# Residue by residue: a nanobody against a YncE family protein

The target is a YncE family protein from Flavobacteriales, or possibly one domain of it.

Target sequence: MTKIYIANSFGNKDKVIFIIDNQKIYSVNSFGNKDKVVLIIDNQKIYTANSFGNNNKMILIIDGQKVYSANSFGNKDKIVLVIDGQKVHSANSFGNKNKVLFIIDNQKIYTANSFGNKDKCILINDGVYSLPELIACLSRISTF

Starting nanobody, numbered sequentially along the chain: EVQLVESGGGLVQAGGSLRLSCVASGITVSDSFMAWYRQPPGNERDWVATIITDTTLYADSVKGRFTVSRDNAKNTLYLQMNSLEPEDTATYYCWDIEREIWGQGTLVTVSS

In silico complex, binder last:
Amino acid sequence: MTKIYIANSFGNKDKVIFIIDNQKIYSVNSFGNKDKVVLIIDNQKIYTANSFGNNNKMILIIDGQKVYSANSFGNKDKIVLVIDGQKVHSANSFGNKNKVLFIIDNQKIYTANSFGNKDKCILINDGVYSLPELIACLSRISTF
Amino acid sequence: EVQLVESGGGLVQAGGSLRLSCVASGITVSDSFMAWYRQPPGNERDWVATIITDTTLYADSVKGRFTVSRDNAKNTLYLQMNSLEPEDTATYYCWDIEREIWGQGTLVTVSS
Repeated sequence: MTKIYIANSFGNKDKVIFIIDNQKIYSVNSFGNKDKVVLIIDNQKIYTANSFGNNNKMILIIDGQKVYSANSFGNKDKIVLVIDGQKVHSANSFGNKNKVLFIIDNQKIYTANSFGNKDKCILINDGVYSLPELIACLSRISTF
Repeated sequence: EVQLVESGGGLVQAGGSLRLSCVASGITVSDSFMAWYRQPPGNERDWVATIITDTTLYADSVKGRFTVSRDNAKNTLYLQMNSLEPEDTATYYCWDIEREIWGQGTLVTVSS
């Protein structure tokens, strides 16, 4: 079980925003405990969750360094992210790296400045996560 | 009970400006992880902006034209929309990410 915290302006843990457990992303209640399943990771694919906590709509597909949106048939649509080491880039219309959106440094996730370097720490994880789990959490804070 | 109420939508000509408000009750906006989404007619909701503590994130389509701010005294989140284009026509929603709560939306129509 891994907790994802909002970072305060000093780059330290503030409150828990997500919980990752058994390939599910949970929202949290006012006590910082699991509330409802919001995303489900299954074999490099990311789904929204229905009210029963089961797969609803496939939204993202991860294939190597590239993250794709999913069409209504559950197949790859367009490339939305390109992962390059610690950097998470948007993708241009040709599916190649565009600007750096996020930088992952150990347990901390940063926004990036216009030079592609760390700007502000926004999230801090408390444990281990997979690339699909990281991408699922990022998809909750922005659309790519 | 948490409620989010959007207002400030309306009809505006291209190039114009509007400011949307999201008044919150049952939560404190300054402590909340919030976002703006929009739903163009006949389409799915698209992300517009997210505010995380002191950091704001914007979709590329609105960056430089839209600004998110807070007024803690009024417990209100704002979306200032400048240089509006017909493609900005949508129902705009505020979203409490932590509690999974949407407002009812406010319609913005941008005429050419």

Every structure and binding outcome here is computed, and none has been measured.

## Asp54Ser + Glu98Asp

Against the starting nanobody, our first incumbent, the Asp54Ser + Glu98Asp mutant is predicted to bind more weakly. The replacements remove a negative charge from the binder's CDR2 loop and shorten an acidic side chain in CDR3. Neither design can be placed on the target with confidence, so there are no reliable contacts to explain the difference.

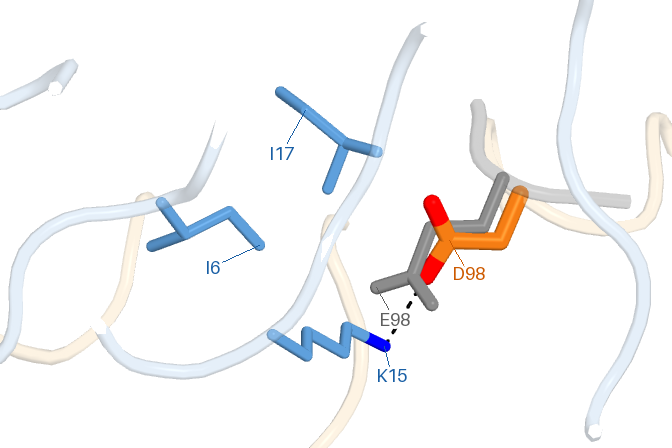
Glu98Asp, with the old side chain in gray, the new one in orange and target residues Ile6, Lys15 and Ile17 in blue. Throughout, dashed lines are the polar contacts of just the one model drawn; the text follows the consensus of the predictions, so the two can differ.

## Thr55Pro

With Thr55Pro, predicted binding goes down. Proline removes a hydroxyl and a backbone NH from CDR2 and restricts the loop's shape. Any of these could matter, but the binding position is uncertain both before and after.

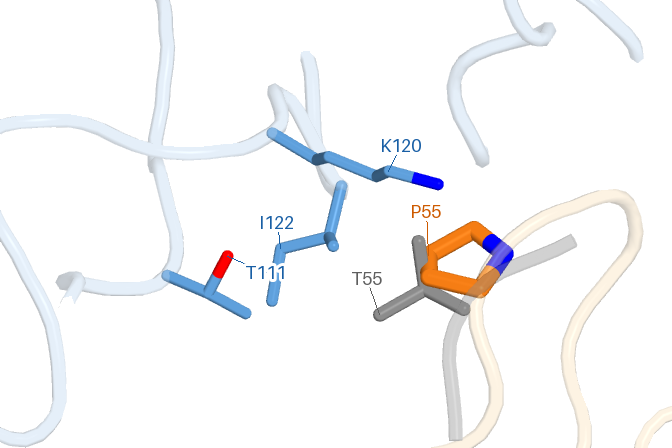
Thr55Pro, shown with target residues Thr111, Lys120 and Ile122.

## Leu57Trp

The Leu57Trp mutant is classed as reducing predicted affinity. Tryptophan gives CDR2 a much larger hydrophobic surface, which generally helps only if there is room for it. The modelled complex is too uncertain to say what the ring meets.

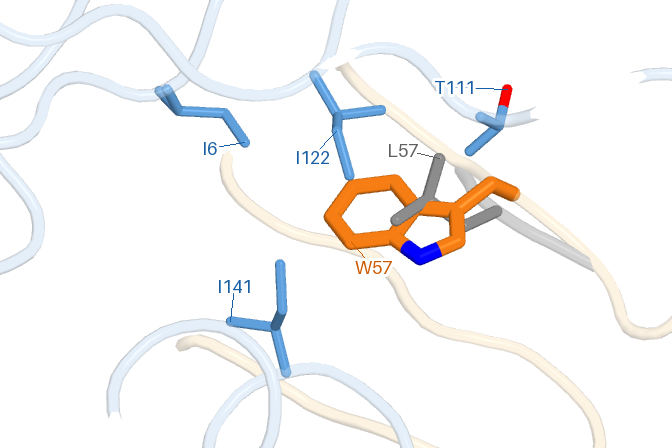
Leu57Trp with target residues Ile6, Thr111, Ile122 and Ile141, the old binder laid onto the new pose.

## Ser32Thr + Ile52Val

Ser32Thr + Ile52Val is a predicted regression from the incumbent. One replacement adds a methyl group in CDR1, and the other takes one away in CDR2. The nanobody still has no settled position, and the two effects cannot be separated.

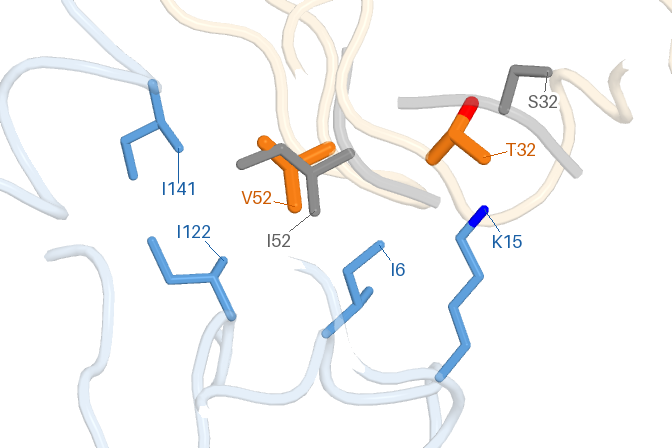
Ser32Thr and Ile52Val, shown with target residues Ile6, Lys15, Ile122 and Ile141.

## Leu57Met

Next to the incumbent, Leu57Met is expected to bind more weakly. Methionine keeps this CDR2 position hydrophobic while swapping a branched side chain for a flexible one. Like tryptophan, it yields no dependable contacts to interpret.

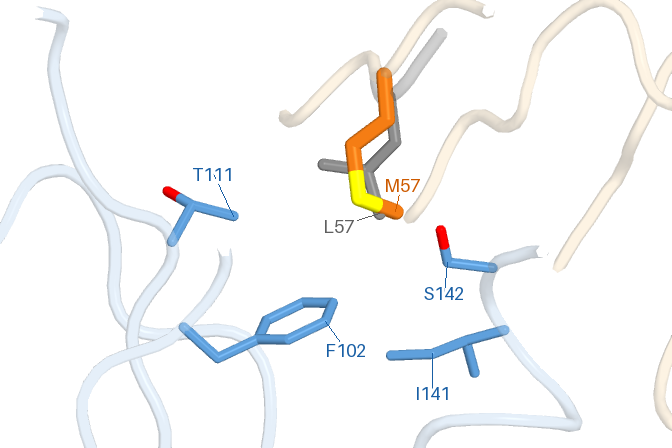
Leu57Met, shown with target residues Phe102, Thr111, Ile141 and Ser142.

## Ser32Arg + Glu98Leu

Computed binding falls with Ser32Arg + Glu98Leu. CDR1 gains a long, positive side chain, and CDR3 trades an acid for a hydrophobe. The binder becomes more positive overall, but how it meets the target remains unresolved.

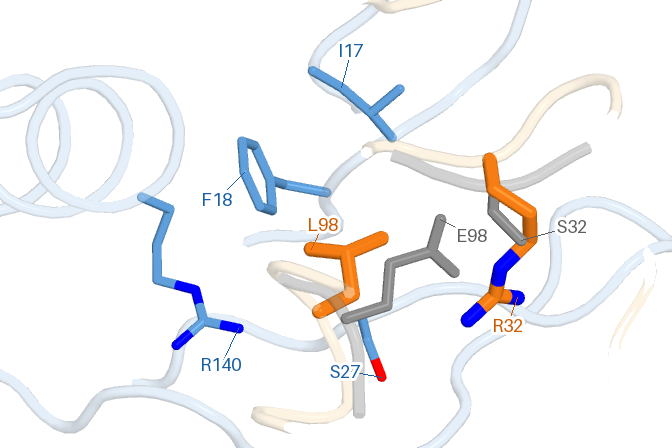
Ser32Arg and Glu98Leu with target residues Ile17, Phe18, Ser27 and Arg140, the old binder laid onto the new pose.

## Leu57Phe + Trp95Met

Leu57Phe + Trp95Met falls in the affinity-reducing class, according to the prediction. An aromatic ring arrives in CDR2 while a larger one leaves CDR3. With no trustworthy view of the interface, neither replacement can be singled out.

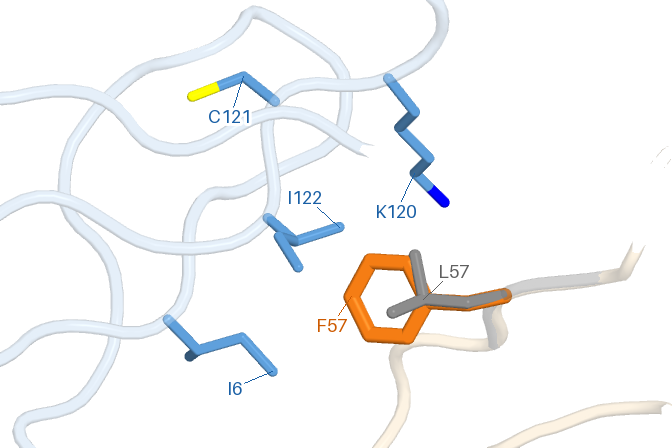
Leu57Phe with target residues Ile6, Lys120, Cys121 and Ile122, the old binder laid onto the new pose.

## Thr55Arg

Thr55Arg marks a step back in predicted binding. A compact, neutral CDR2 residue becomes long and positively charged, and again no reliable arrangement emerges. The starting nanobody remains the incumbent.

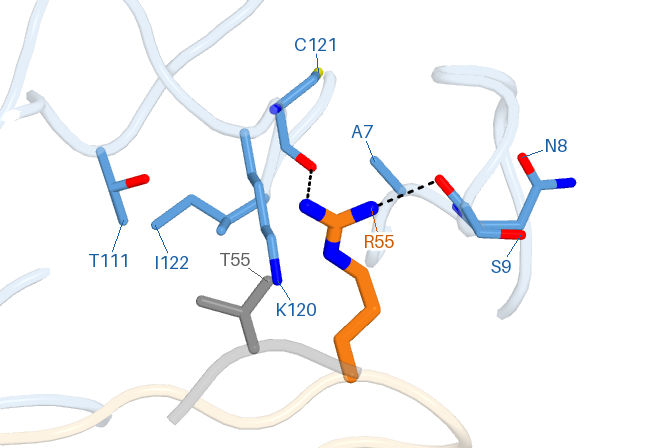
Thr55Arg, shown with the target's Ala7 to Ser9, Thr111 and Lys120 to Ile122.

## Ile52Leu + Glu100Asp

Compared with the incumbent, Ile52Leu + Glu100Asp is predicted to bind more tightly. The nanobody now has a well-defined position on the target. In CDR2, Leu52 rests against the target's Ile6 and Ile122, two hydrophobic strand residues. In CDR3, Asp100 lies against Arg140, in a target helix, and forms a salt bridge with it.

Both replacements keep the chemistry and alter the geometry: leucine moves a branch point, and aspartate holds its charge closer to the backbone. Either could improve the fit, and since they arrive together, neither gets sole credit. Both are carried forward in the new incumbent.

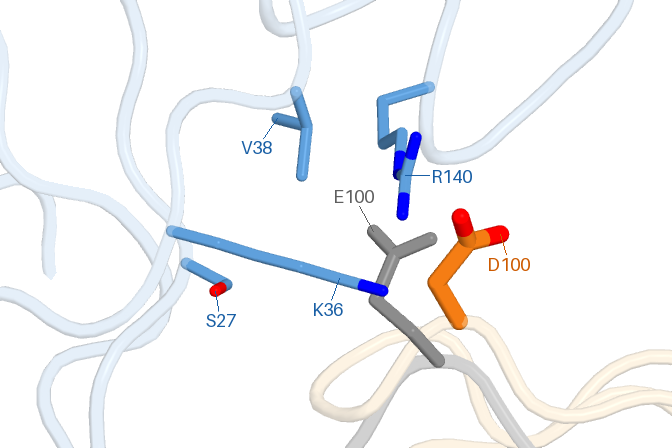
Glu100Asp, shown with target residues Ser27, Lys36, Val38 and Arg140.

## Asp100Asn

With Asp100Asn, modelled binding drops. Asparagine is about the size of aspartate but is neutral, so it cannot keep the salt bridge to the target's Arg140. The binder's placement also becomes uncertain again, even with Leu52 still present. This suggests that the negative charge helps anchor CDR3, and Asp100 stays.

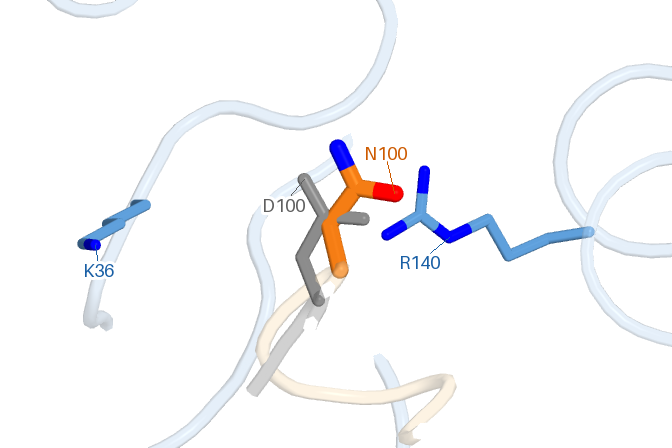
Asp100Asn, shown with target residues Lys36 and Arg140.

## Glu98Arg

The prediction classes Glu98Arg as strongly affinity-enhancing. In the incumbent, Glu98 of CDR3 forms a salt bridge with the target's Lys15, so reversing the charge gives up an attraction. In exchange, Arg98 lies along the target's Lys15, Val16, Ile17 and Val28, and its backbone hydrogen-bonds to the backbone of Val28.

Lys15 still has an acidic partner, because the binder's Asp31 swaps a backbone hydrogen bond to it for a salt bridge. The binder's Glu44 also pairs with target Lys57. Binder Thr53 moves its hydrogen bond from target Asp14 to the backbone of Ala7, and binder Tyr37 loses one to target Thr143.

Arginine's long carbon stem probably suits this partly hydrophobic surface, though the wider rearrangement may contribute too. Leucine at 98 brought no gain earlier, but it came with a second replacement and on a different background. Arg98 joins the incumbent.

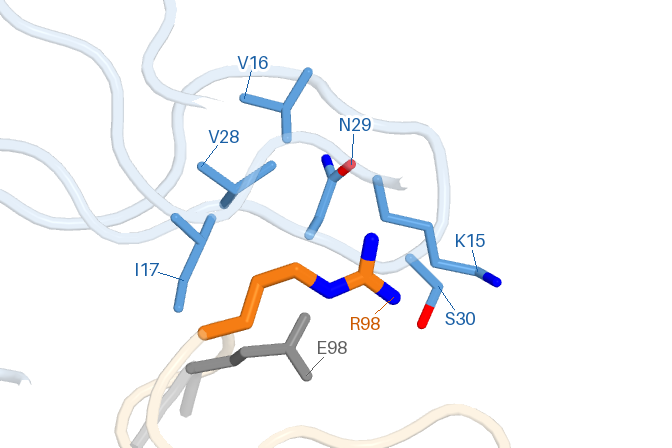
Glu98Arg, shown with the target's Lys15 to Ile17 and Val28 to Ser30.

## Arg99Phe + Asp100Ser

Arg99Phe + Asp100Ser is a large predicted regression. In the incumbent's CDR3, Arg99 touches and hydrogen-bonds to the target's Ser30. Asp100 by now bridges to both Lys36 and Arg140, sits against Lys36 and Val38, and makes a backbone hydrogen bond to Lys36.

Phe99 contacts Asn29 and Ser30 but loses the hydrogen bond, while Ser100 manages only a hydrogen bond to Arg140. Nearby, binder Arg98 gains a hydrogen bond to the backbone of target Val16 but comes close to the like charge of Lys15. Losing both salt bridges is a plausible cause of the drop, consistent with Asp100Asn, although Phe99 may share the blame.

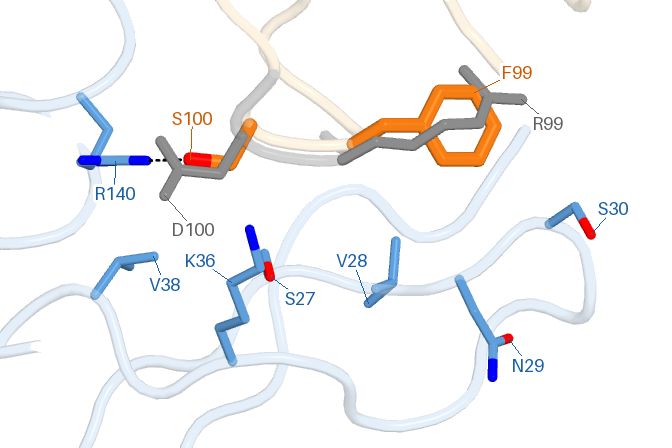
Arg99Phe and Asp100Ser, shown with the target's Ser27 to Ser30, Lys36, Val38 and Arg140.

## Ile97Met + Arg99Tyr

Set beside the incumbent, Ile97Met + Arg99Tyr is expected to bind far more weakly. Met97 touches the same target residues as the isoleucine, Ile17 and Phe18. Tyr99, however, only grazes Ser30, Asp35 and Lys36, and the hydrogen bond to Ser30 is gone. Between the two replacements, Arg98 loses its packing against target Lys15 and Ile17 and picks up Asn29.

The pair seems to unsettle this stretch of CDR3. Both mutants with an aromatic residue at 99 fare badly, which hints that this polar target loop prefers arginine, but neither tests that replacement alone.

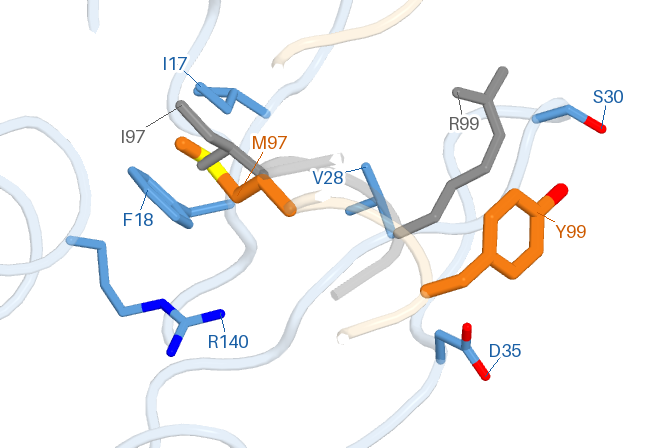
Ile97Met and Arg99Tyr, shown with target residues Ile17, Phe18, Val28, Ser30, Asp35 and Arg140.

## Asp100Ala

Predicted binding falls sharply with Asp100Ala. Alanine offers no charge to the target's Lys36 and Arg140 and less surface to Val38, and the complex can no longer be modelled with confidence. Asparagine, serine and alanine all point the same way, and this single replacement strengthens the inference that the site wants a carboxylate.

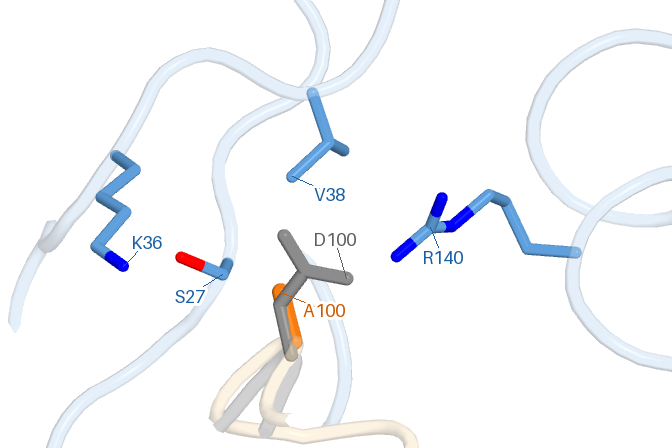
Asp100Ala, shown with target residues Ser27, Lys36, Val38 and Arg140.

## Thr55Asn

Thr55Asn ranks as strongly affinity-reducing in the prediction. In CDR2, Thr55 leans on the target's Ile122, while Asn55 touches both Ile122 and Lys120. Binder Asp54 gains hydrogen bonds to target Ser9, and Thr53 switches its hydrogen bond from the Ala7 backbone to Asp14.

These contacts do not readily explain so large a loss. One possibility is that threonine's branched shape and methyl group suit the hydrophobic Ile122 better than a polar amide does.

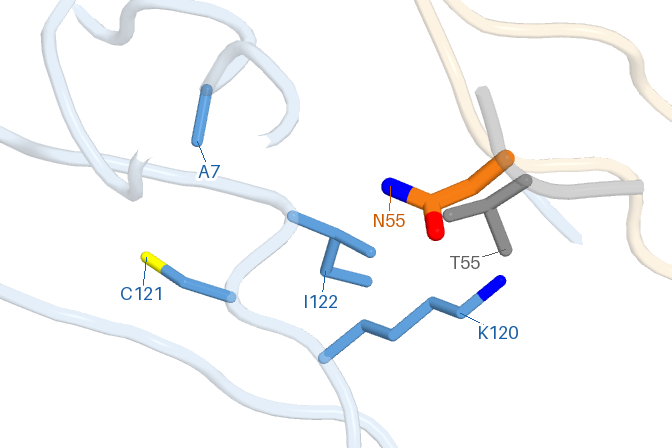
Thr55Asn, shown with target residues Ala7, Lys120, Cys121 and Ile122.

## Thr55Arg on the current incumbent

Tried again, now alongside Leu52, Arg98 and Asp100, Thr55Arg is a major step back in predicted binding. The threonine's contact with target Ile122 gives way to a complex with no clear arrangement. Arginine may be too bulky here, or unwelcome near the target's positive Lys120. Since proline and asparagine also lost ground, the simplest reading is that this CDR2 position depends on threonine's particular shape.

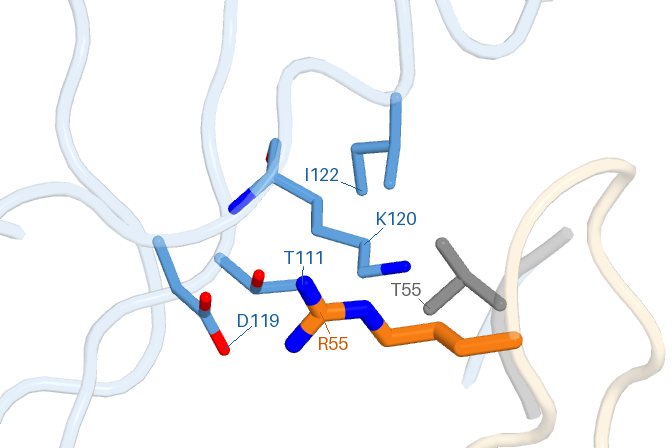
Thr55Arg with target residues Thr111, Asp119, Lys120 and Ile122, the mutant laid onto the earlier design's pose.

## Thr53Arg

Against the incumbent, Thr53Arg is predicted to bind more tightly. Thr53, in CDR2, hydrogen-bonds to the backbone of the target's Ala7 and touches Asn8. Arg53 gives up both contacts and forms a salt bridge with Asp14, in a target loop.

Elsewhere, binder Arg98 gains a hydrogen bond to the Val16 backbone while moving close to the positive Lys15. Binder Asp54 and Ile97 lose contact with target Ser9 and Ile17, respectively. The Arg98 shift also appeared in a losing mutant, so the new salt bridge is the likelier source of the gain. Arg53 is kept.

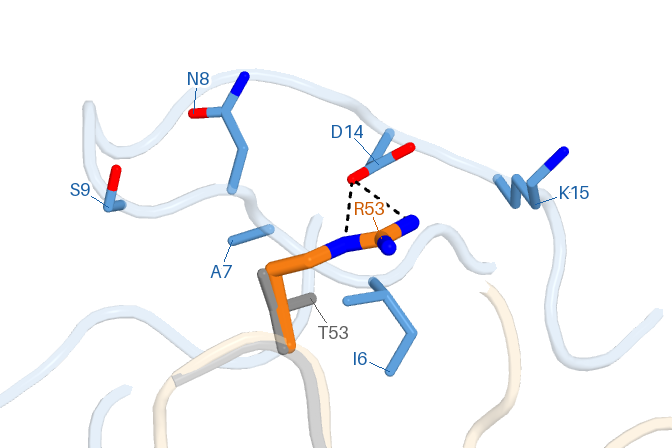
Thr53Arg, shown with the target's Ile6 to Ser9, Asp14 and Lys15.

## The best design

The best design carries Ile52Leu + Thr53Arg + Glu98Arg + Glu100Asp. It is predicted to bind far better than the starting nanobody, with a confidently modelled interface.

Final sequence: EVQLVESGGGLVQAGGSLRLSCVASGITVSDSFMAWYRQPPGNERDWVATILRDTTLYADSVKGRFTVSRDNAKNTLYLQMNSLEPEDTATYYCWDIRRDIWGQGTLVTVSS

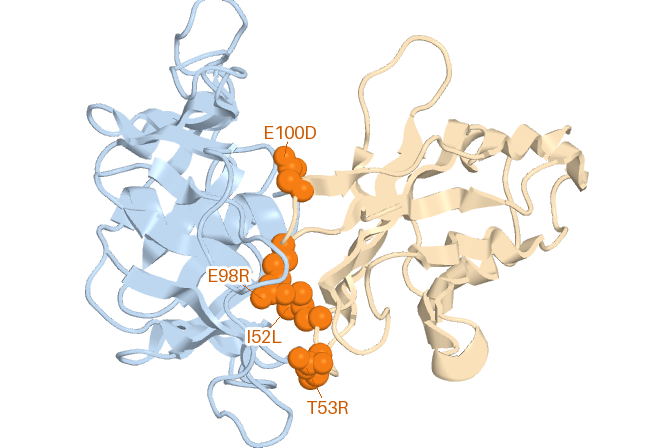
The whole final complex, with the target in pale blue, the binder in pale orange and the side chains that differ from the start as orange spheres.

## What this target wants from a binder

In CDR3, the predictions favor aspartate at binder position 100, paired with the target's Lys36 and Arg140. They favor arginine at 98, lying against Lys15, Ile17 and Val28 and hydrogen-bonding to the target's backbone, even at the price of a nearby like charge. Arg99, bonded to target Ser30, and Ile97, against Phe18, look worth keeping, though neither was replaced alone.

In CDR2, they favor a hydrophobic leucine at 52, against the target's Ile6, Ile122 and Ile141, although its benefit was never separated from that of Asp100. Position 53 suits an arginine that reaches Asp14, and position 55 a compact threonine beside Lys120 and Ile122.

Other binder residues support the modelled interface without having been tested in isolation. Phe33 covers the target's Ile6, Lys15 and Ile17, and Trp95 lies against Arg140. Thr50 hydrogen-bonds to the Ile141 backbone, while the framework's Trp47 meets Ser142 and Thr143 and its Asp60 pairs with Lys99.

The predictions argue against neutral residues at 100, against proline, asparagine or arginine at 55 and, more tentatively, against aromatic rings at 99. Nothing tried at 32 or 57 helped, but those mutants lacked a reliable binding position, so they say little about the final interface.